Substitutions in a nanobody against a rhodanese domain

The target is a rhodanese domain-containing protein from Ferroplasmaceae, or possibly one domain of it.

Target sequence: MVYQIIPQELNEMLNNDDAVIIDVREPFEYEYGHIKNSILIPVFDIFNNPDLLKKYENKKIILVCSSGHRSLYAAKFLEENGYKNIFNLYNGIYGWEMQDYEIVND

Its site is mostly helical. The aromatic residues F44, F47, Y73 and F77 lie among the polar or charged D45, N48, H69, R70, K76 and E80, while loops contribute E26 and P42.

Starting nanobody: EVQLVESGGGLVQPGGSLRLSCAASGFIDGIIASGWFRQAPGQEREFVAWILSFEDFTYYSDSAKGRFTISRDNAKNTVYLQMNSLKPEDTGVYFCAKLRYDDSTSRFYRSWGQGTQVTVSS

The predicted pose of the binder on its target:
């Protein structure tokens, strides 16, 4: 089951050592701004090879994209491929920004 | 069950262009992405391009970027691959792929066409 989470819940998880944020957007979107410490893995790379996230399989995996739509399908795909503890950021990075949470350009 | 039929392959000279088509029929509900893969003799099938069904978002392999364009016509249930500046390295069988998600089973299904031959030779 893919869990939908809100920006407040994600913000509380940012300091959790057993969680990882996966940004499934494209490099140019990531470069313009992304959630601190998120890791870029484009959604189609996941569809082409779900084993890309195997090193994170024992962590909480939080998927994000701009609106939450691409990341929701990526999350469902990973769950079908055996990943547990899969989360999707509701309303994506747009929702994150609407709550005035931090965006970085690194 | 979805049926996929590719067309538009052929023999072209280097620098030439081809436009591949993939027509879908049968059970087409739940398709979230359509794409193209290719396979040269003695090689594994490799990714070429993807397009999402629910937004205008495309994704290309490094070898396809700048030369190939994927597009779709939802009214015709057809996906296209415009291939420009073709090289001998582009030779192979091009397969249409569709990724479908079924809410009732919570499963993804990947469907393939039979392939269309593209040959680029001087």
């Amino acid at each position: 089951m893919v869990y939908q989470i809100i920006p407040q819940e994600l913000n509380e998880m940012l300091n959790n050592d057993d969680a990882v944020i996966i940004d499934v957007r494209e490099p140019f979107e990531y470069e313009y701004g992304h959630i601190k410490n998120s890791i870029l893995i484009p959604v189609f790379d996941i569809f082409n090879n779900p084993d890309l996230l195997k090193k994170y399989e024992n962590k909480k995996i939080i998927l994000v994209c701009s609106s939450g739509h691409r990341s929701l399908y990526a999350a469902k795909f990973l769950e079908e491929n055996g990943y547990k503890n899969i989360f999707n950021l509701y309303n994506g990075i747009y929702g994150w920004e609407m709550q005035d949470y931090e965006i970085v350009n690194d | 069950e979805v049926q996929l039929v590719e067309s538009g392959g052929g023999l072209v000279q280097p620098g030439g262009s081809l436009r591949l088509s993939c027509a879908a029929s049968g059970f087409i509900d739940g398709i979230i992405a359509s794409g193209w893969f290719r396979q040269a003799p003695g090689q594994e099938r490799e990714f070429v391009a993807w397009i999402l069904s629910f937004e205008d978002f495309t994704y290309y392999s490094d070898s396809a970027k700048g030369r190939f364009t994927i597009s779709r016509d939802n009214a015709k249930n057809t996906v296209y691959l415009q291939m420009n500046s073709l090289k001998p390295e582009d030779t192979g069988v091009y397969f249409c792929a569709k990724l479908r998600y079924d809410d009732s089973t919570s499963r993804f299904y990947r469907s393939w066409g039979q392939g269309t031959q593209v040959t680029v030779s001087s």

Numbering is sequential along each chain and follows no antibody scheme. Every structure and binding effect here is computed rather than measured. Each mutant is made from, and compared with, the best design so far, called the reference, which is initially the starting nanobody.

We begin in CDR3 with F108→L. The phenylalanine lies against target Y73, K76, F77 and E80, with a backbone hydrogen bond to E80. This mutant's affinity is estimated to be far lower than the reference's. Its placement on the target is uncertain, but leucine probably cannot cover the surface that a flat ring does.

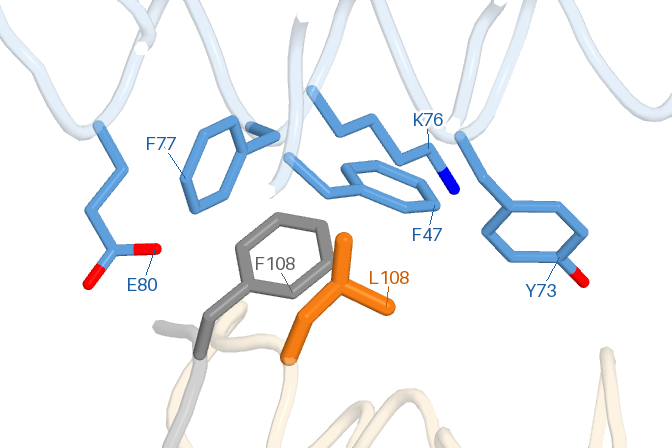
F108→L near target Y73, K76, F77 and E80, with the old side chain gray, the new one orange and target residues blue. In every panel, a dashed line is a polar contact in that particular model; the text follows the consensus of the predictions, so the two can differ.

In CDR2, F54→L replaces a ring that rests against target H69 and Y73. With it, the binder is expected to bind less tightly. No dependable bound structure emerges, though the result suggests that these target rings prefer an aromatic partner.

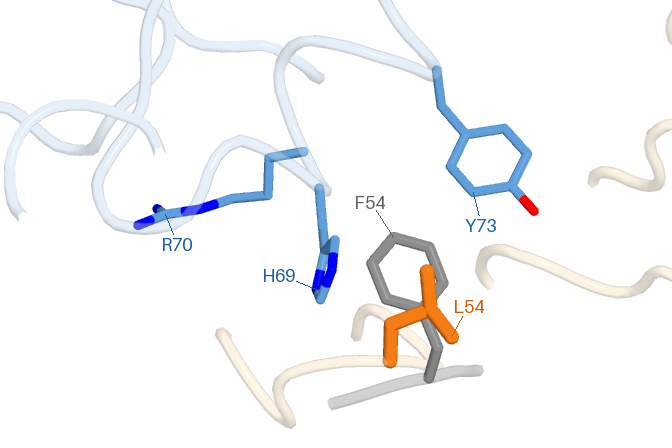
F54→L beside target H69, R70 and Y73.

F108→E puts a carboxylate where the ring meets target Y73, K76, F77 and E80. This mutant is predicted to underperform the reference by a wide margin. Its contacts are unresolved. Glutamate could in principle pair with K76, but it sacrifices nonpolar surface and may repel E80.

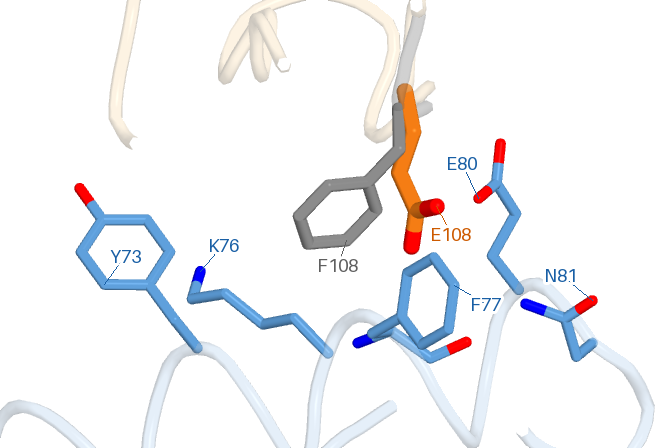
F108→E laid onto the reference's pose, with target Y73, K76, F77 and E80.

Y101→Q changes another CDR3 ring, one touching target Y73 and K76. With it applied, predicted binding is greatly reduced. The mutant cannot be placed reliably, but glutamine presumably lacks the broad face that tyrosine offers both residues.

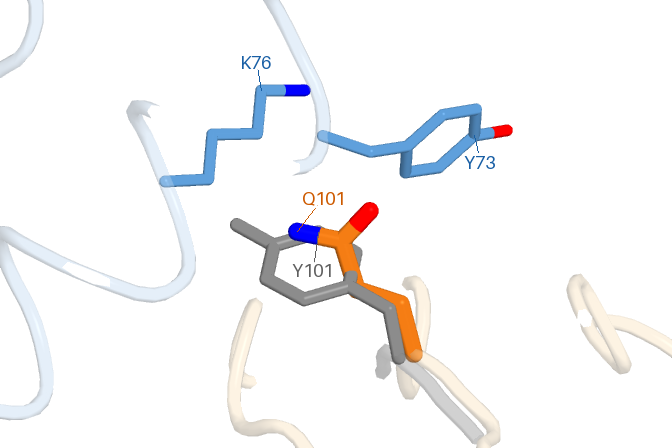
Y101→Q beside target Y73 and K76.

F108→H tries a different ring against target Y73, K76, F77 and E80. It makes computed binding far weaker, with no clear bound arrangement. A ring alone seems insufficient, perhaps because histidine is smaller and more polar.

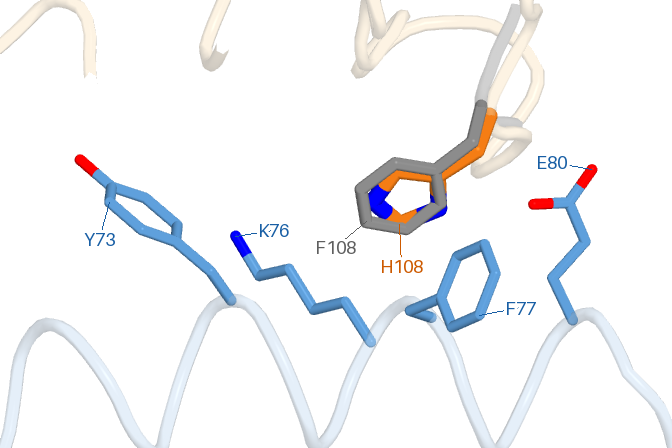
F108→H among target Y73, K76, F77 and E80.

F108→N offers those same target residues a short amide. Compared with the reference, it produces much looser predicted binding. The geometry is again uncertain, but leucine, glutamate, histidine and asparagine together suggest that this position needs a large, nonpolar ring.

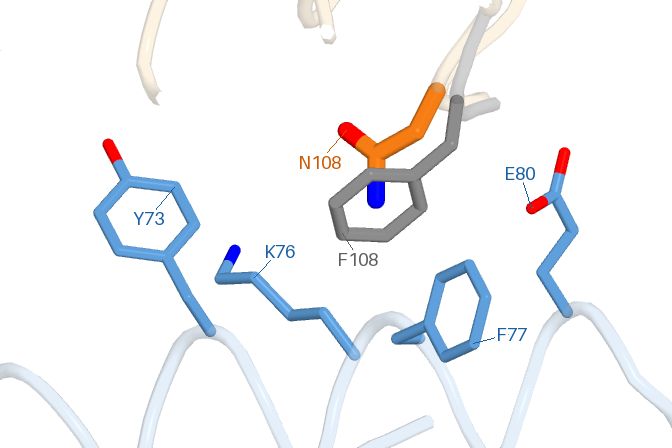
F108→N overlaid on the reference's pose, with target Y73, K76, F77 and E80.

The next mutant combines E55→Q in CDR2 with D103→E in CDR3. E55 forms a salt bridge with target R70, whereas D103 has no stable partner. Affinity is estimated to be far higher, and this mutant becomes the reference. Q55 only grazes R70, while E103 forms a salt bridge with target K76, plausibly through its longer reach. Elsewhere, binder F57 gains contact with target E29, and binder A33 leaves target F44. Since the substitutions come together, neither can be credited alone.

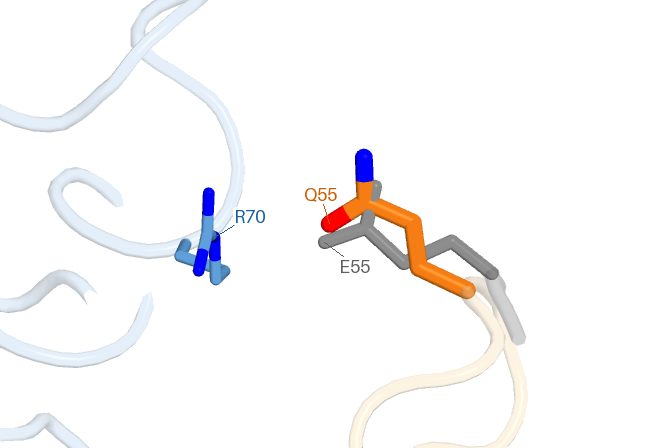
E55→Q beside target R70.

L52→F in CDR2 comes with R107→G in CDR3. In the reference, L52 sits against target F44 and R70, and R107 makes a salt bridge with target E80. With both changes, the binder is expected to bind much less tightly. Its position is unresolved, and crowding by phenylalanine, the lost charge pair or a floppier loop could each be responsible.

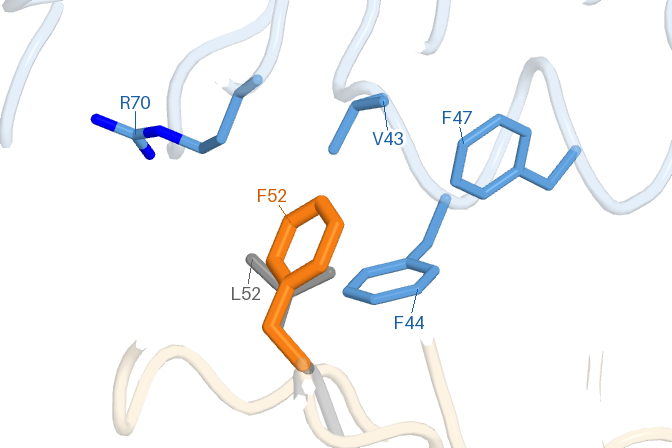
L52→F near target V43, F44, F47 and R70.

F57→R and Y59→W both alter CDR2. F57 touches target E26, E29, F44 and R70, while Y59 lies against P42, F44 and D45 and hydrogen-bonds to D45. In the predictions, this binder falls far behind the reference and has no well-defined placement. Arginine may be repelled by R70, and tryptophan adds bulk while removing the tyrosine hydroxyl, but the effects cannot be separated.

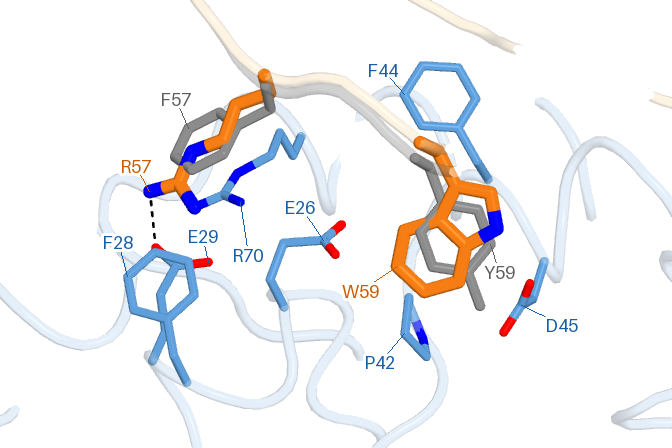
F57→R and Y59→W with target E26, E29, P42, F44, D45 and R70.

Also in CDR2, W50→Q is paired with T58→R. W50 contacts target F44 and hydrogen-bonds to N48, while T58 merely brushes E26 and F44. With the pair applied, modelled binding is sharply reduced. The new contacts are unknown. Losing the indole against F44 is a plausible cause, although the long arginine may also interfere.

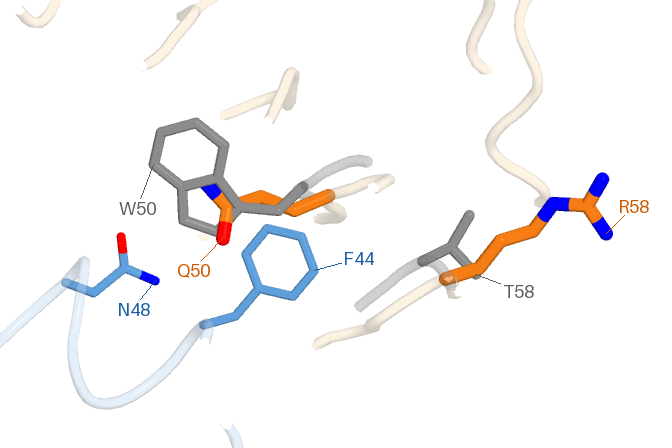
W50→Q and T58→R near target F44 and N48.

R110→K changes a CDR3 residue that hydrogen-bonds to the backbone of target F47. It makes predicted binding far weaker. Lysine hardly reaches that residue and the bond disappears, although binder A33 regains target F44. Since the charge is unchanged, the reach and hydrogen-bonding geometry of arginine probably matter.

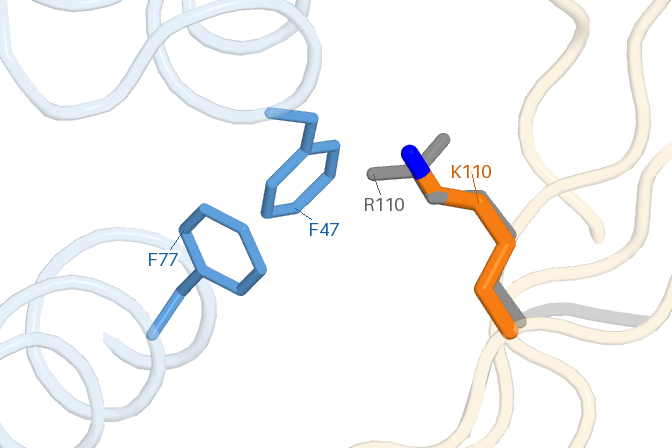
R110→K beside target F47 and F77.

L99→Y alters another CDR3 contact with target F47. Against the reference, it produces much looser computed binding. There is no trustworthy structure to explain this, but tyrosine may be too large for a space that suits leucine.

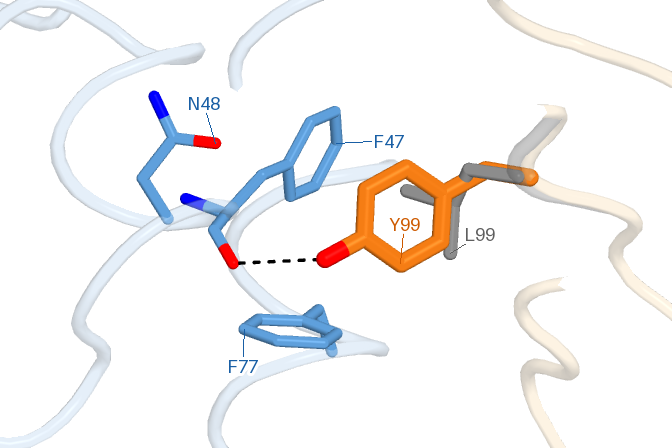
L99→Y near target F47, N48 and F77.

F54→T replaces the CDR2 ring, which now touches target H69, R70 and Y73. The mutant's affinity is estimated to be far below the reference's. Its contacts cannot be assigned, but small, polar threonine seems unlikely to span these residues.

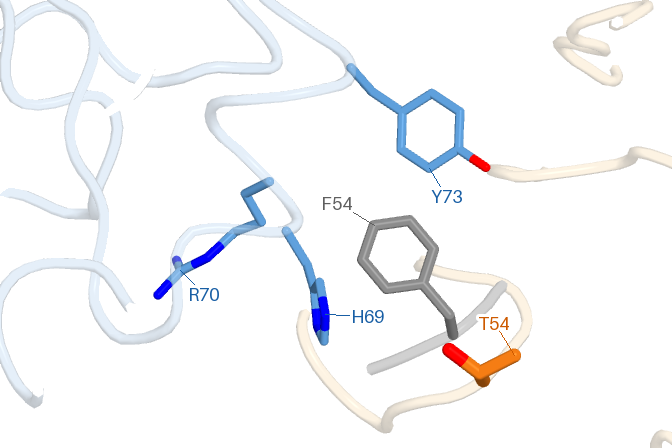
F54→T beside target H69, R70 and Y73.

L52→A shortens the CDR2 contact with target F44 and R70, while F108→Y adds a hydroxyl to the CDR3 ring facing Y73, K76, F77 and E80. With both, the binder is expected to bind far less tightly, and its placement is unclear. Alanine may leave a cavity, or the hydroxyl may fit poorly. The pair does not tell us whether tyrosine alone is tolerated.

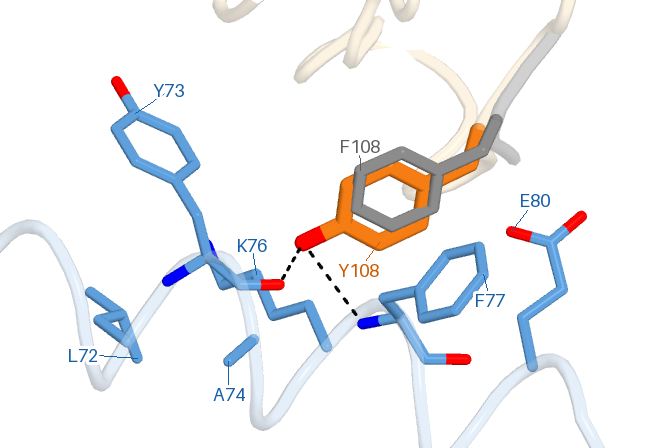
F108→Y among target Y73, K76, F77 and E80.

Y101→Q now appears in the reference carrying Q55 and E103, where the tyrosine still meets target Y73 and K76. The mutant is again predicted to underperform badly, without a settled position. The added salt bridge to K76 apparently cannot stand in for the ring.

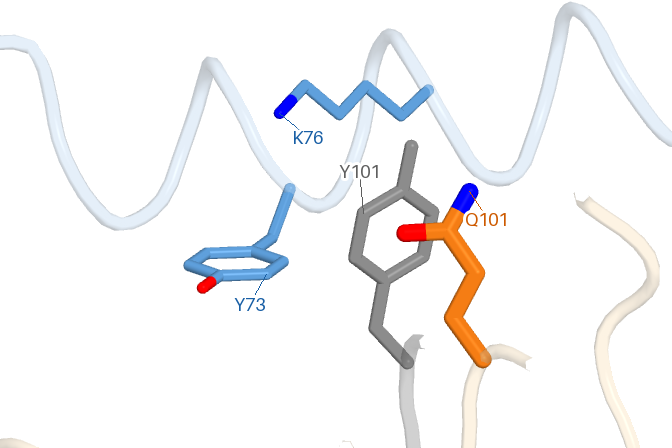
Y101→Q with target Y73 and K76.

F54→W enlarges the CDR2 ring against target H69, R70 and Y73. With it applied, predicted binding is enhanced, and the mutant becomes the reference. Tryptophan keeps these neighbours and adds a hydrogen bond to H69, while binder F57 loses touch with target F44. A broader ring with an NH donor likely explains the gain, consistent with the losses for leucine and threonine.

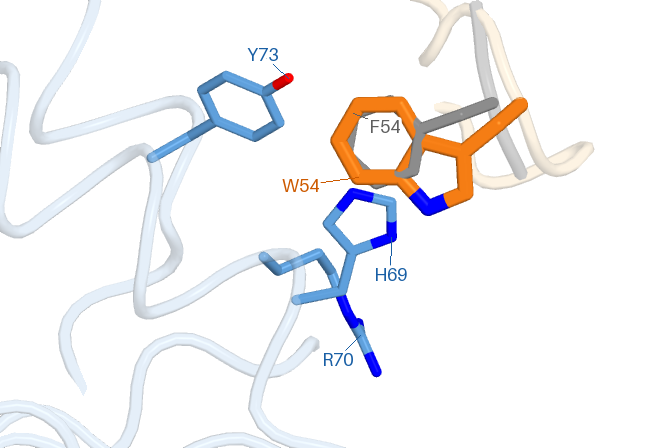
F54→W beside target H69, R70 and Y73.

F57→L changes a CDR2 residue currently touching target E29 and R70. It makes modelled binding stronger and is carried into the reference. Leucine gives up E29, keeps R70 and picks up E26 and F44. Its smaller, branched side chain may settle more easily into the interface with W54 present.

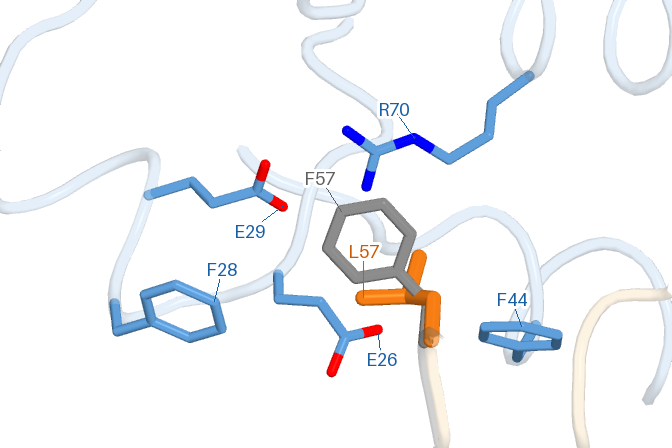
F57→L near target E26, E29, F44 and R70.

W54→T and Y59→K come together in CDR2. W54 contacts target H69, R70 and Y73, and Y59 contacts E26, P42, F44 and D45, with hydrogen bonds to H69 and D45 respectively. Compared with the reference, the pair produces far looser predicted binding. T54 makes no lasting contact, while K59 touches F44 and forms a salt bridge with D45. That charge pair apparently cannot repay the loss of both rings, whose separate costs are unknown.

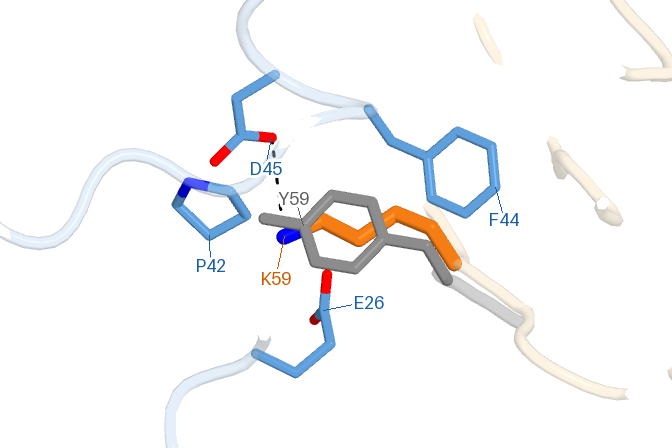
Y59→K with target E26, P42, F44 and D45.

The best design overall carries E55→Q, F54→W, F57→L and D103→E, and is predicted to bind far better than the starting nanobody.

Final sequence: EVQLVESGGGLVQPGGSLRLSCAASGFIDGIIASGWFRQAPGQEREFVAWILSWQDLTYYSDSAKGRFTISRDNAKNTVYLQMNSLKPEDTGVYFCAKLRYDESTSRFYRSWGQGTQVTVSS

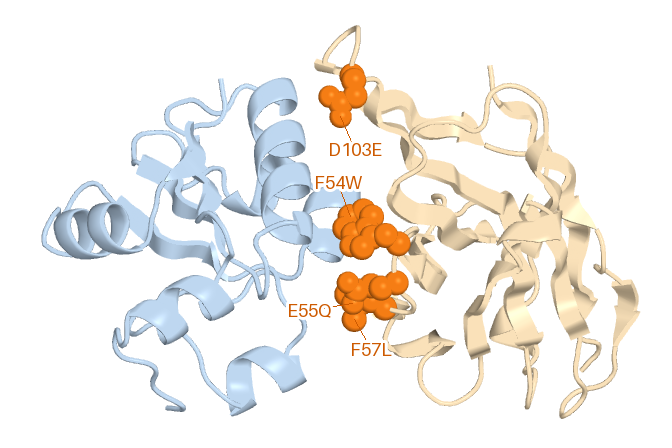
The final complex, with the target pale blue, the binder pale orange and side chains that differ from the start as orange spheres.

For this target, the predictions favor closely fitted nonpolar surface supported by hydrogen bonds. In CDR3, they favor phenylalanine at 108 and tyrosine at 101 around target Y73 and K76, leucine at 99 against target F47, and arginine at 110 to reach that residue's backbone. In CDR2, they favor a large aromatic at 54, preferably tryptophan for its bond to target H69, and leucine over phenylalanine at 57.

Binder W50, L52 and Y59 surround target F44 and appear worth keeping, although the evidence comes from paired substitutions. Q55 and E103 are likewise favored as a pair, but the salt bridge from E103 is not among the final model's main contacts. The predictions argue against small or polar replacements for the rings at 54, 101 and 108, against tyrosine at 99, and against treating lysine as equivalent to arginine at 110.